User: A lone histidine sits among acidic side chains and hydrophobic patches at this site on ribonuclease VapC from Actinomycetes. What does an antibody Fv need to fit there?

Target: MSRWYLDTSAALKLLVEEAESTALAQAIDDESPRLAASWLLETELRRASNRDPELTQHKVSEFLDGISLYEVPASLFREAGLLPGPNLRSLDALHLATAVRLGVDALVAYDLRLQSAARAVGVHVIAPA

Starting Fv: VH: QVQLQESGPGLVKPSETLSLTCTVSGFLSILYRYHWVRQAPGKGLEWLGVISANGKTSYNTPFTSRLTISVDTSKNQFSLKLSSVTAADTAVYYCARSRFGYFDHWGQGTLVTVSS VL: EIVLTQSPDFQSVTPKEKVTITCRASQSVRASLHWYQQKPDQSPKLLIKHATKLQSGIPSRFSGSGSGTDFTLTINSLEAEDAATYYCQQSVPYPYTFGQGTKLEIK

Modelled complex:
């Protein structure tokens, strides 16, 4: 069974209609992966609900029920700080480090800096569009 | 394109259980929710309940004691059982799919008549 | 439970006229309000999603407006094929609910 890690931008495309939303949903339907993320995703999505009138706390909760959320232990913070990519933001580094620790089959990411860092550490990147 | 199709008996006797199945072309996606909606002749649309691909359900309040929605992912099907039916349960029954809160795909509907 | 009340229940209209249908929610649904068209013996068809967004393949004479509790579906320059029943639907929490419907007939 494939396991795909979702960063927050990918998760938002599944919750709020954006240009890539249809392609991403189709790719997930075609592969039927287990979807994974860190607990960071919960905080990020619930905060996004405050900013987007199409996104309710109910929809966030319903979406997260289908996602395997993983803790980010202290050791993972050091690993995230050591990832390549001089312009990789700290939160994205934590997502990538989690994906690496989980041994995911793919990282779903649309940010070019995150994609580049992921490829540099051998993580398969997908960004259906 | 996903397609949904209802199947099941068109006639059910009072006090018995109405049982319907919706077949989804392709597969049951974890990104979508699968719903039953009905419409009595000449009346409006009534939401009955929902199920996820992992089997989590929510039912409309009047139906919590009589309604069971289930899923069989190996057959790409989800089902409705409504117990203790009366003539008031005569309706066209639709299955439908949602992701963003709206129903983007509907079955064609199947009429179920509750009659002796 | 969020109750959606549509107005009018029924309207007989002349082609090429502008038609408005309203939907009032018993409490705020923000932008989570959607509009459907249903012709006799057919499944409902999505017209407007998220209060204002036209579904792909739907003619531009259809539009939606509103947020919170008060919503409007507008048909600019009604065509004969628009004779149908129209429903609003909210998707904030379960249970999802529909308005009672507005039937449009062509004179």
């Amino acid at each position: 069974m494939s396991r795909w890690y979702l960063d927050t931008s990918a998760a938002l495309k599944l919750l709020v209609e954006e240009a890539e939303s249809t392609a991403l949903a189709q790719a997930i339907d075609d592969e039927s992966p287990r979807l994974a993320a860190s607990w960071l995703l919960e905080t990020e999505l619930r905060r996004a609900s405050n900013r987007d009138p199409e996104l309710t706390q109910h929809k966030v909760s319903e979406f997260l029920d289908g996602i395997s959320l993983y803790e980010v232990p202290a050791s993972l913070f050091r690993e995230a700080g050591l990832l390549p990519g001089p312009n990789l933001r700290s939160l994205d580094a934590l997502h990538l480090a989690t994906a690496v620790r989980l041994g995911v089959d793919a990282l779903v990411a649309y940010d070019l800096r995150l994609q580049s860092a992921a490829r540099a550490v051998g993580v398969h990147v997908i960004a259906p569009a | 394109q996903v397609q949904l199709q209802e199947s099941g008996p068109g006639l059910v006797k009072p006090s018995e259980t109405l049982s319907l199945t919706c077949t989804v072309s392709g597969f049951l996606s974890i990104l979508y929710r699968y719903h039953w909606v009905r419409q009595a002749p000449g009346k409006g649309l009534e939401w009955l309940g929902v199920i996820s691909a992992n089997g989590k359900t929510s039912y409309n309040t009047p139906f919590t004691s009589r309604l069971t929605i289930s899923v069989d992912t190996s057959k790409n099907q989800f089902s409705l059982k409504l117990s203790s039916v009366t003539a008031a349960d005569t309706a066209v029954y639709y299955c439908a799919r949602s992701r963003f809160g709206y129903f983007d795909h509907w079955g064609q509907g199947t009429l179920v008549t509750v009659s002796s | 439970e969020i109750v959606l009340t549509q107005s009018p229940d029924f309207q007989s209209v002349t082609p090429k006229e502008k038609v408005t249908i309203t939907c009032r929610a018993s409490q705020s649904v923000r932008a989570s309000l959607h509009w459907y068209q249903q012709k006799p013996d057919q499944s409902p068809k999505l017209l407007i999603k998220h209060a204002t967004k036209l579904q792909s393949g739907i003619p531009s004479r259809f539009s939606g407006s509103g947020s919170g509790t008060d919503f409007t579906l507008t048909i600019n320059s009604l065509e004969a094929e628009d004779a149908a029943t129209y429903y609003c639907q909210q998707s904030v929490p379960y249970p999802y609910t529909f308005g009672q419907g507005t039937k449009l007939e062509i004179k």

Expert: It has to suit both kinds of surface. All structures and outcomes here are computed rather than measured, with effects on binding inferred from how the predicted interfaces score. HC and LC mark the antibody's heavy and light chains, unprefixed residues belong to the target, and numbering runs sequentially along each chain.

User: How does a variant with HC R33K, LC K53T and LC Y94F fare?

Expert: It scores far below the starting design. Originally, HC R33 forms a salt bridge with E62, LC K53 forms one with E54, and LC Y94 rests against H58 while hydrogen-bonding to E62. The variant cannot be placed reliably on the target, so its contacts offer no explanation.

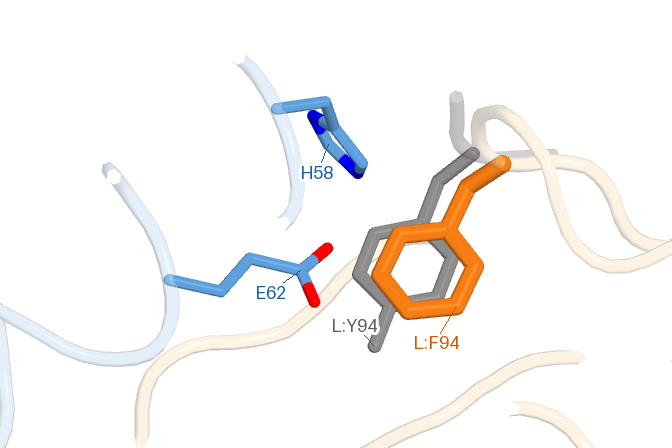
LC Y94F beside H58 and E62, with the old side chain gray, the new one orange and target residues blue. Dashes in these pictures mark polar contacts in a single prediction; the text goes by what most predictions agree on, which may be fewer bonds.

User: What about HC Y102H, LC R30G and LC Y96K?

Expert: These are predicted to impair binding severely. In the starting design, HC Y102 hydrogen-bonds to E17, LC R30 bonds to the backbone of S49 and D52, and LC Y96 grazes H58. Glycine cannot supply arginine's side-chain bonds, but with no trustworthy model of this complex, the cause stays open.

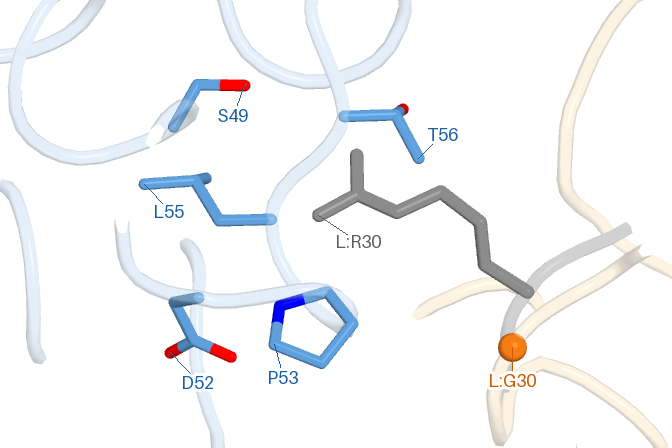
LC R30G with S49, D52 and P53.

User: And HC R99Y alone?

Expert: The modelled interface improves, making this the best design so far. The arginine only skims L14, S21 and A25, whereas tyrosine lies against L14 and hydrogen-bonds to its backbone. An uncharged ring probably suits this hydrophobic patch better. Nearby, HC F100 trades contacts with L14, V16 and E17 for K59 and E62.

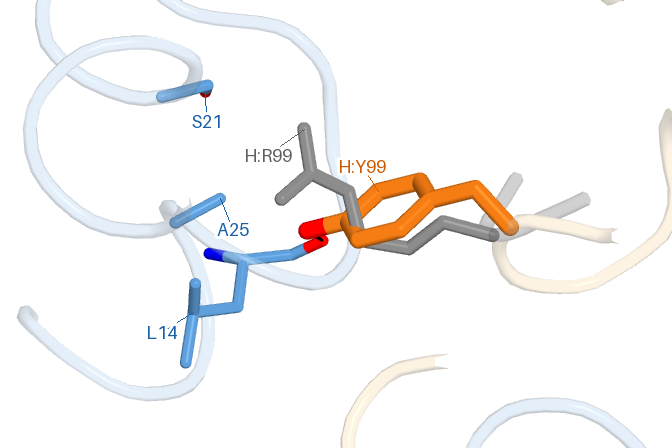
HC R99Y with L14, S21 and A25.

User: Building on that, what do HC L31I, HC R33Q and HC Y102F do?

Expert: The variant scores far below the best design so far. There, HC L31 nestles against L14, A25 and I28, HC R33 pairs with E62, and HC Y102 brushes E17. Glutamine lacks the charge for that pairing, which may matter, but the new arrangement is too uncertain to interpret.

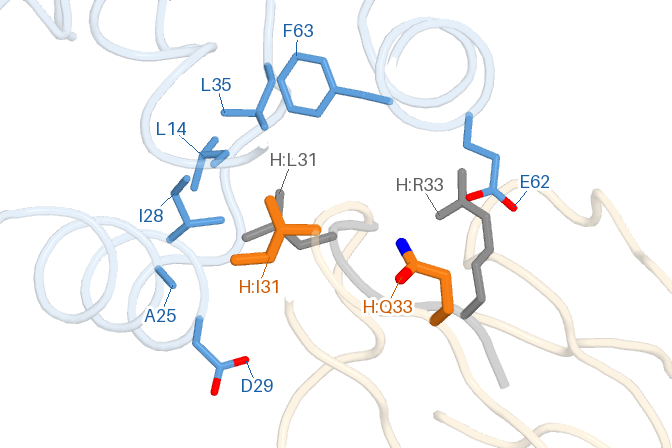
HC L31I and HC R33Q with L14, A25, I28 and E62.

User: What if the only replacement is HC L31T?

Expert: The modelled interface deteriorates sharply. Threonine keeps A25 and I28 but loses L14, and HC Y99 swaps its bond to the L14 backbone for one to T22. A shorter, more polar side chain seems a poor match for this nonpolar surface, and leucine stays.

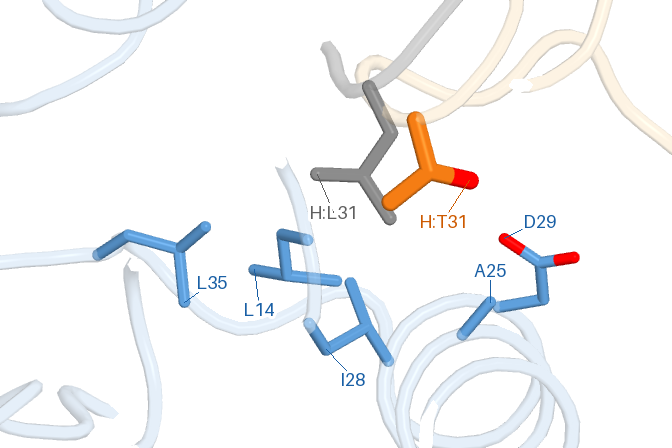
HC L31T with L14, A25 and I28.

User: How about HC I30R, LC S32V and LC P93G?

Expert: Together they are predicted to improve binding, and all are carried forward. HC R30 keeps isoleucine's contact with L35 and adds a hydrogen bond to the P33 backbone. LC V32 sits against E54 and T56, where serine hardly reaches T56. LC G93, like proline, only grazes H58. Elsewhere, LC A31 gains a backbone bond to P53, while HC L31 loses L14. The added contacts plausibly help, but no single replacement can take the credit.

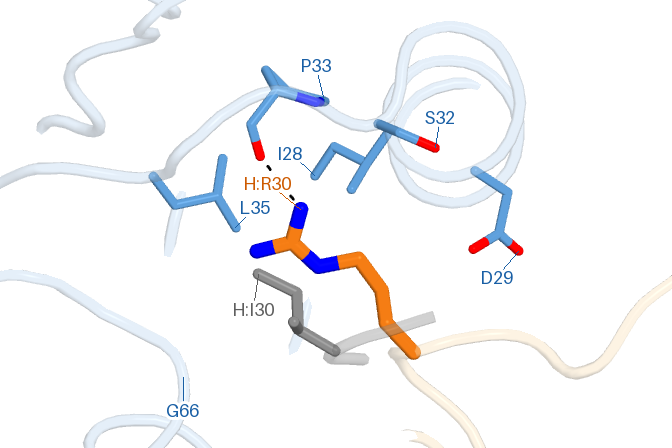
HC I30R with I28, P33 and L35.

User: What happens with HC S29G?

Expert: It scores about level with the best design so far and is not kept. Serine's hydrogen bond to D29 disappears, but the backbone of HC R30 gains one to the same residue, which may compensate.

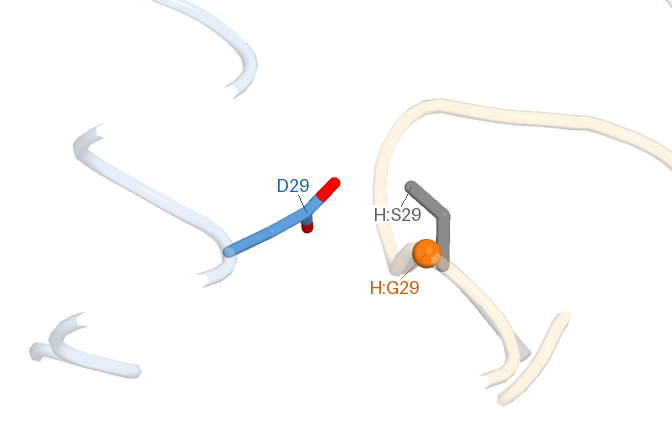
HC S29G with D29.

User: And LC A31S?

Expert: Predicted binding is essentially unchanged, so alanine stays. Both residues lie against P53. Alanine bonds to it backbone to backbone, while serine hydrogen-bonds to the backbone of P53 and E54. The extra polar contact may merely repay the cost of taking a hydroxyl out of water.

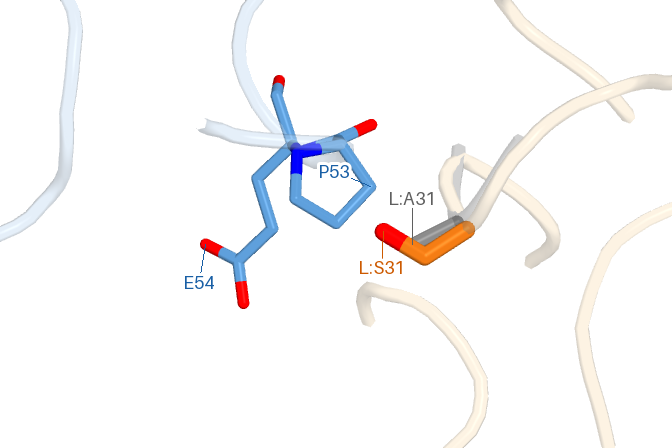
LC A31S with P53 and E54.

User: What comes of HC K56F, HC F100K and HC Y102H?

Expert: The modelled interface deteriorates greatly. HC F56 loses lysine's salt bridge with D65, and HC H102 loses tyrosine's hydrogen bond to E17. In place of a ring lying on L15, V16 and E17, HC K100 pairs with E17 and bonds to the backbone of K13 and V16. HC Y99 also loses its bond to L14. The new polar contacts apparently fail to offset the combined losses.

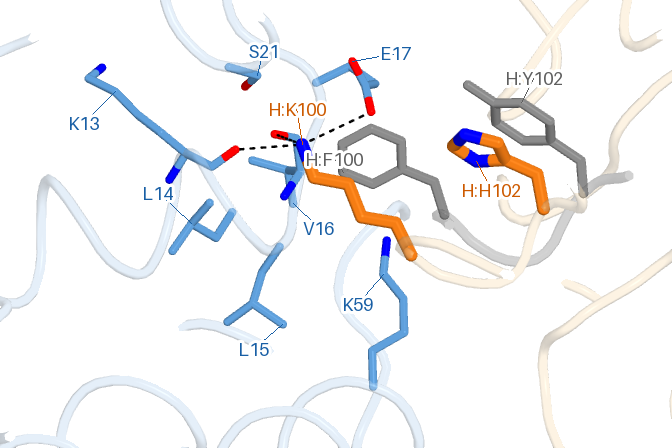
HC F100K and HC Y102H with K13, L15, V16 and E17.

User: Suppose HC F100K comes with HC L31Y and LC K53H instead?

Expert: That variant also scores far below the best design so far. HC K100 retains L15 and V16 but gives up the ring's contact with E17. HC Y31 adds L14 and D29 to leucine's contacts, and LC H53 turns the E54 salt bridge into a hydrogen bond. Both variants with HC K100 lose the bond from HC Y99 to L14, which casts suspicion on the lysine without isolating it.

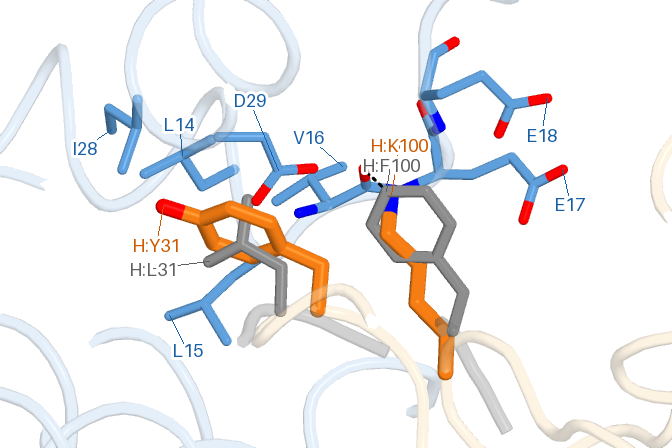
HC F100K and HC L31Y with L14, L15, V16, E17 and D29.

User: How do HC F27R, LC R30N and LC G93E compare?

Expert: They are predicted to impair binding. LC N30 still touches P53 but loses arginine's bonds to the backbone of S49 and D52, probably for lack of reach. HC R27 exchanges ring contact with D29 for a bond to its backbone, and LC E93 remains at the fringe of H58. The lost bonds are a plausible cause, though not an isolated one.

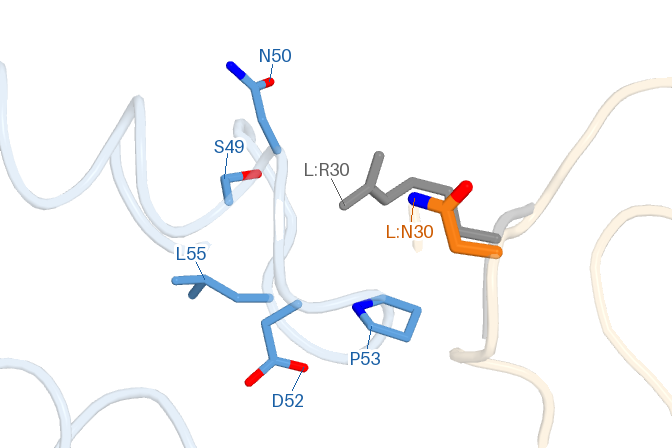
LC R30N with S49, D52 and P53.

User: What does HC R33L do by itself?

Expert: It scores below the best design so far. Arginine holds E62 through a salt bridge, close packing and a bond to its backbone, while leucine scarcely reaches it. LC Y96 also loses a hydrogen bond to H58. This suggests that the position needs length and positive charge.

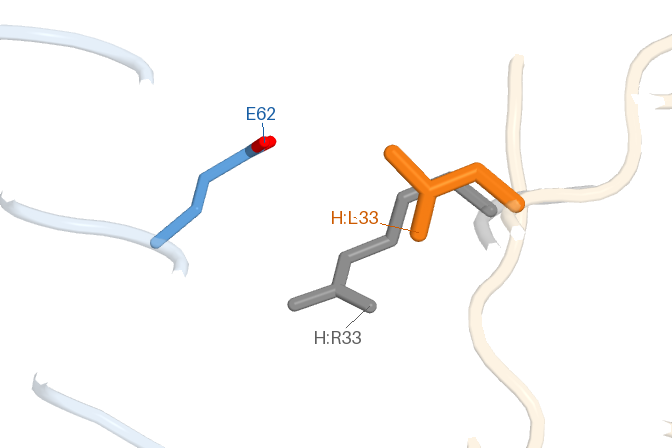
HC R33L with E62.

User: And HC R30W, HC R33D and LC G93S?

Expert: Here the modelled interface deteriorates severely. HC D33 finds a salt bridge with K59 but puts negative charge beside E62, arginine's former partner, so repulsion probably contributes. HC W30 lies against L35 and F63 but loses the bond to P33, and LC S93 makes no lasting contact.

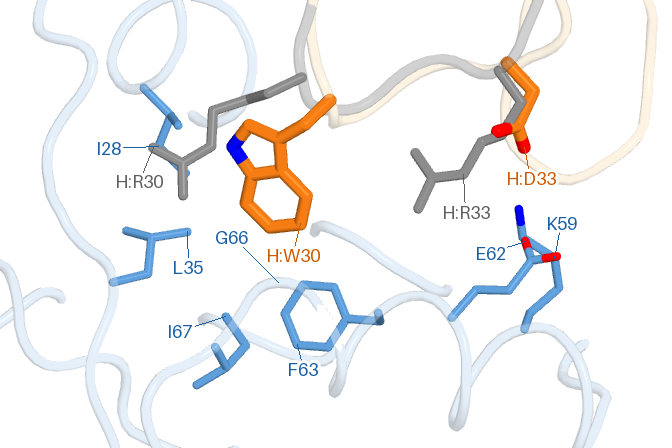
HC R30W and HC R33D with L35, K59, E62 and F63.

User: What about HC S29I, HC Y99T and LC G93K?

Expert: This combination is predicted to impair binding. HC I29 cannot make serine's hydrogen bond to D29, and HC T99 loses tyrosine's hold on L14 and its backbone bond to K59. LC K93 only skims H58, as glycine does. Either heavy-chain loss could account for the result.

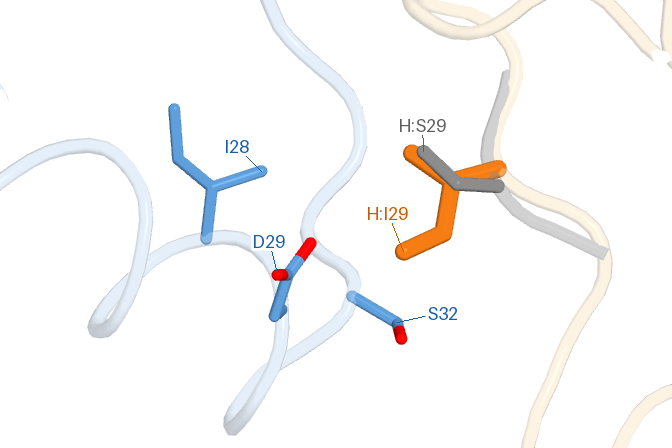
HC S29I with I28, D29 and S32, the old binder overlaid on the new pose.

User: And HC S29K, HC Y32R and HC Y99M?

Expert: This variant scores above the best design so far and takes its place. HC K29 makes a salt bridge with D29 where serine offers a hydrogen bond. HC R32 lightly touches A25 and D29, whereas tyrosine has no steady contact. HC M99 gives up the bond to the L14 backbone but lies against L14 and A25, keeping its own backbone bond to K59. Charge pairing and flexible hydrophobic packing may both help, though their shares cannot be separated.

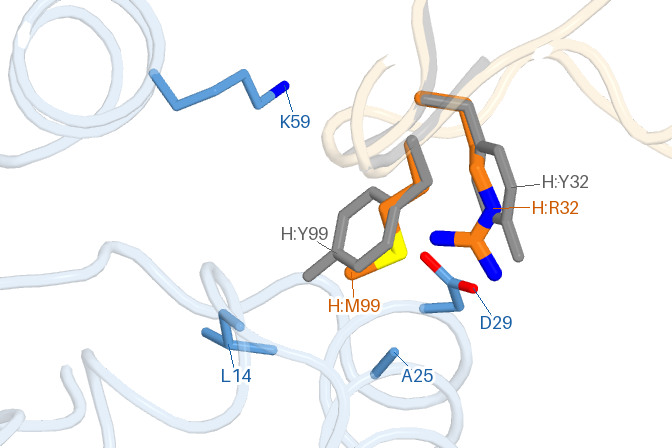
HC Y99M and HC Y32R with L14, A25, D29 and K59.

User: Which design comes out best overall?

Expert: That one, which scores far above the start and has a confidently predicted interface. It carries HC S29K, HC I30R, HC Y32R, HC R99M, LC S32V and LC P93G.

Final Fv: VH: QVQLQESGPGLVKPSETLSLTCTVSGFLKRLRRYHWVRQAPGKGLEWLGVISANGKTSYNTPFTSRLTISVDTSKNQFSLKLSSVTAADTAVYYCARSMFGYFDHWGQGTLVTVSS VL: EIVLTQSPDFQSVTPKEKVTITCRASQSVRAVLHWYQQKPDQSPKLLIKHATKLQSGIPSRFSGSGSGTDFTLTINSLEAEDAATYYCQQSVGYPYTFGQGTKLEIK

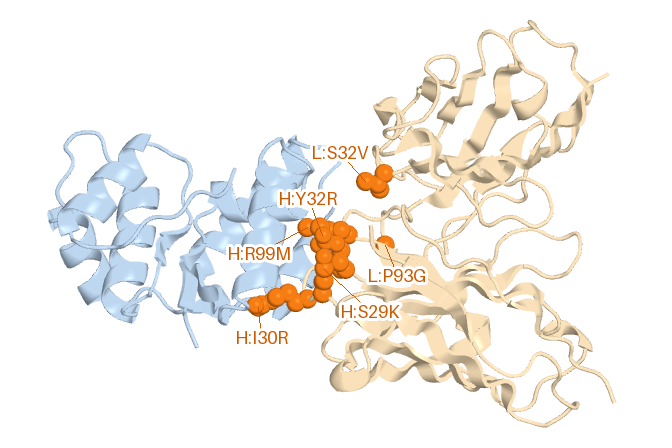
The final complex, with the target pale blue, the binder pale orange and side chains that differ from the start as orange spheres.

User: So what does this target want from a binder?

Expert: The predictions favor positive side chains facing its acids: HC K29 at D29, HC R33 at E62, HC K56 at D65, LC K49 at E17 and LC K53 at E54. Of these, only HC R33 is supported by a replacement made alone.

On the hydrophobic surface, they favor HC L31 against A25 and I28, and a sizeable uncharged residue, such as methionine or tyrosine, at HC 99 against L14. Less directly, they support HC F100 over L15 and V16, and LC V32 by T56. Arginines at HC 30 and LC 30 reach exposed target backbone, while HC Y102, LC Y94 and LC Y96 hydrogen-bond to E17, E62 and H58, respectively.

They argue against a small polar residue at HC 31 and against removing or reversing the charge at HC 33. With less certainty, because those replacements come in groups, they also disfavor lysine at HC 100 and short side chains at HC 99 or LC 30.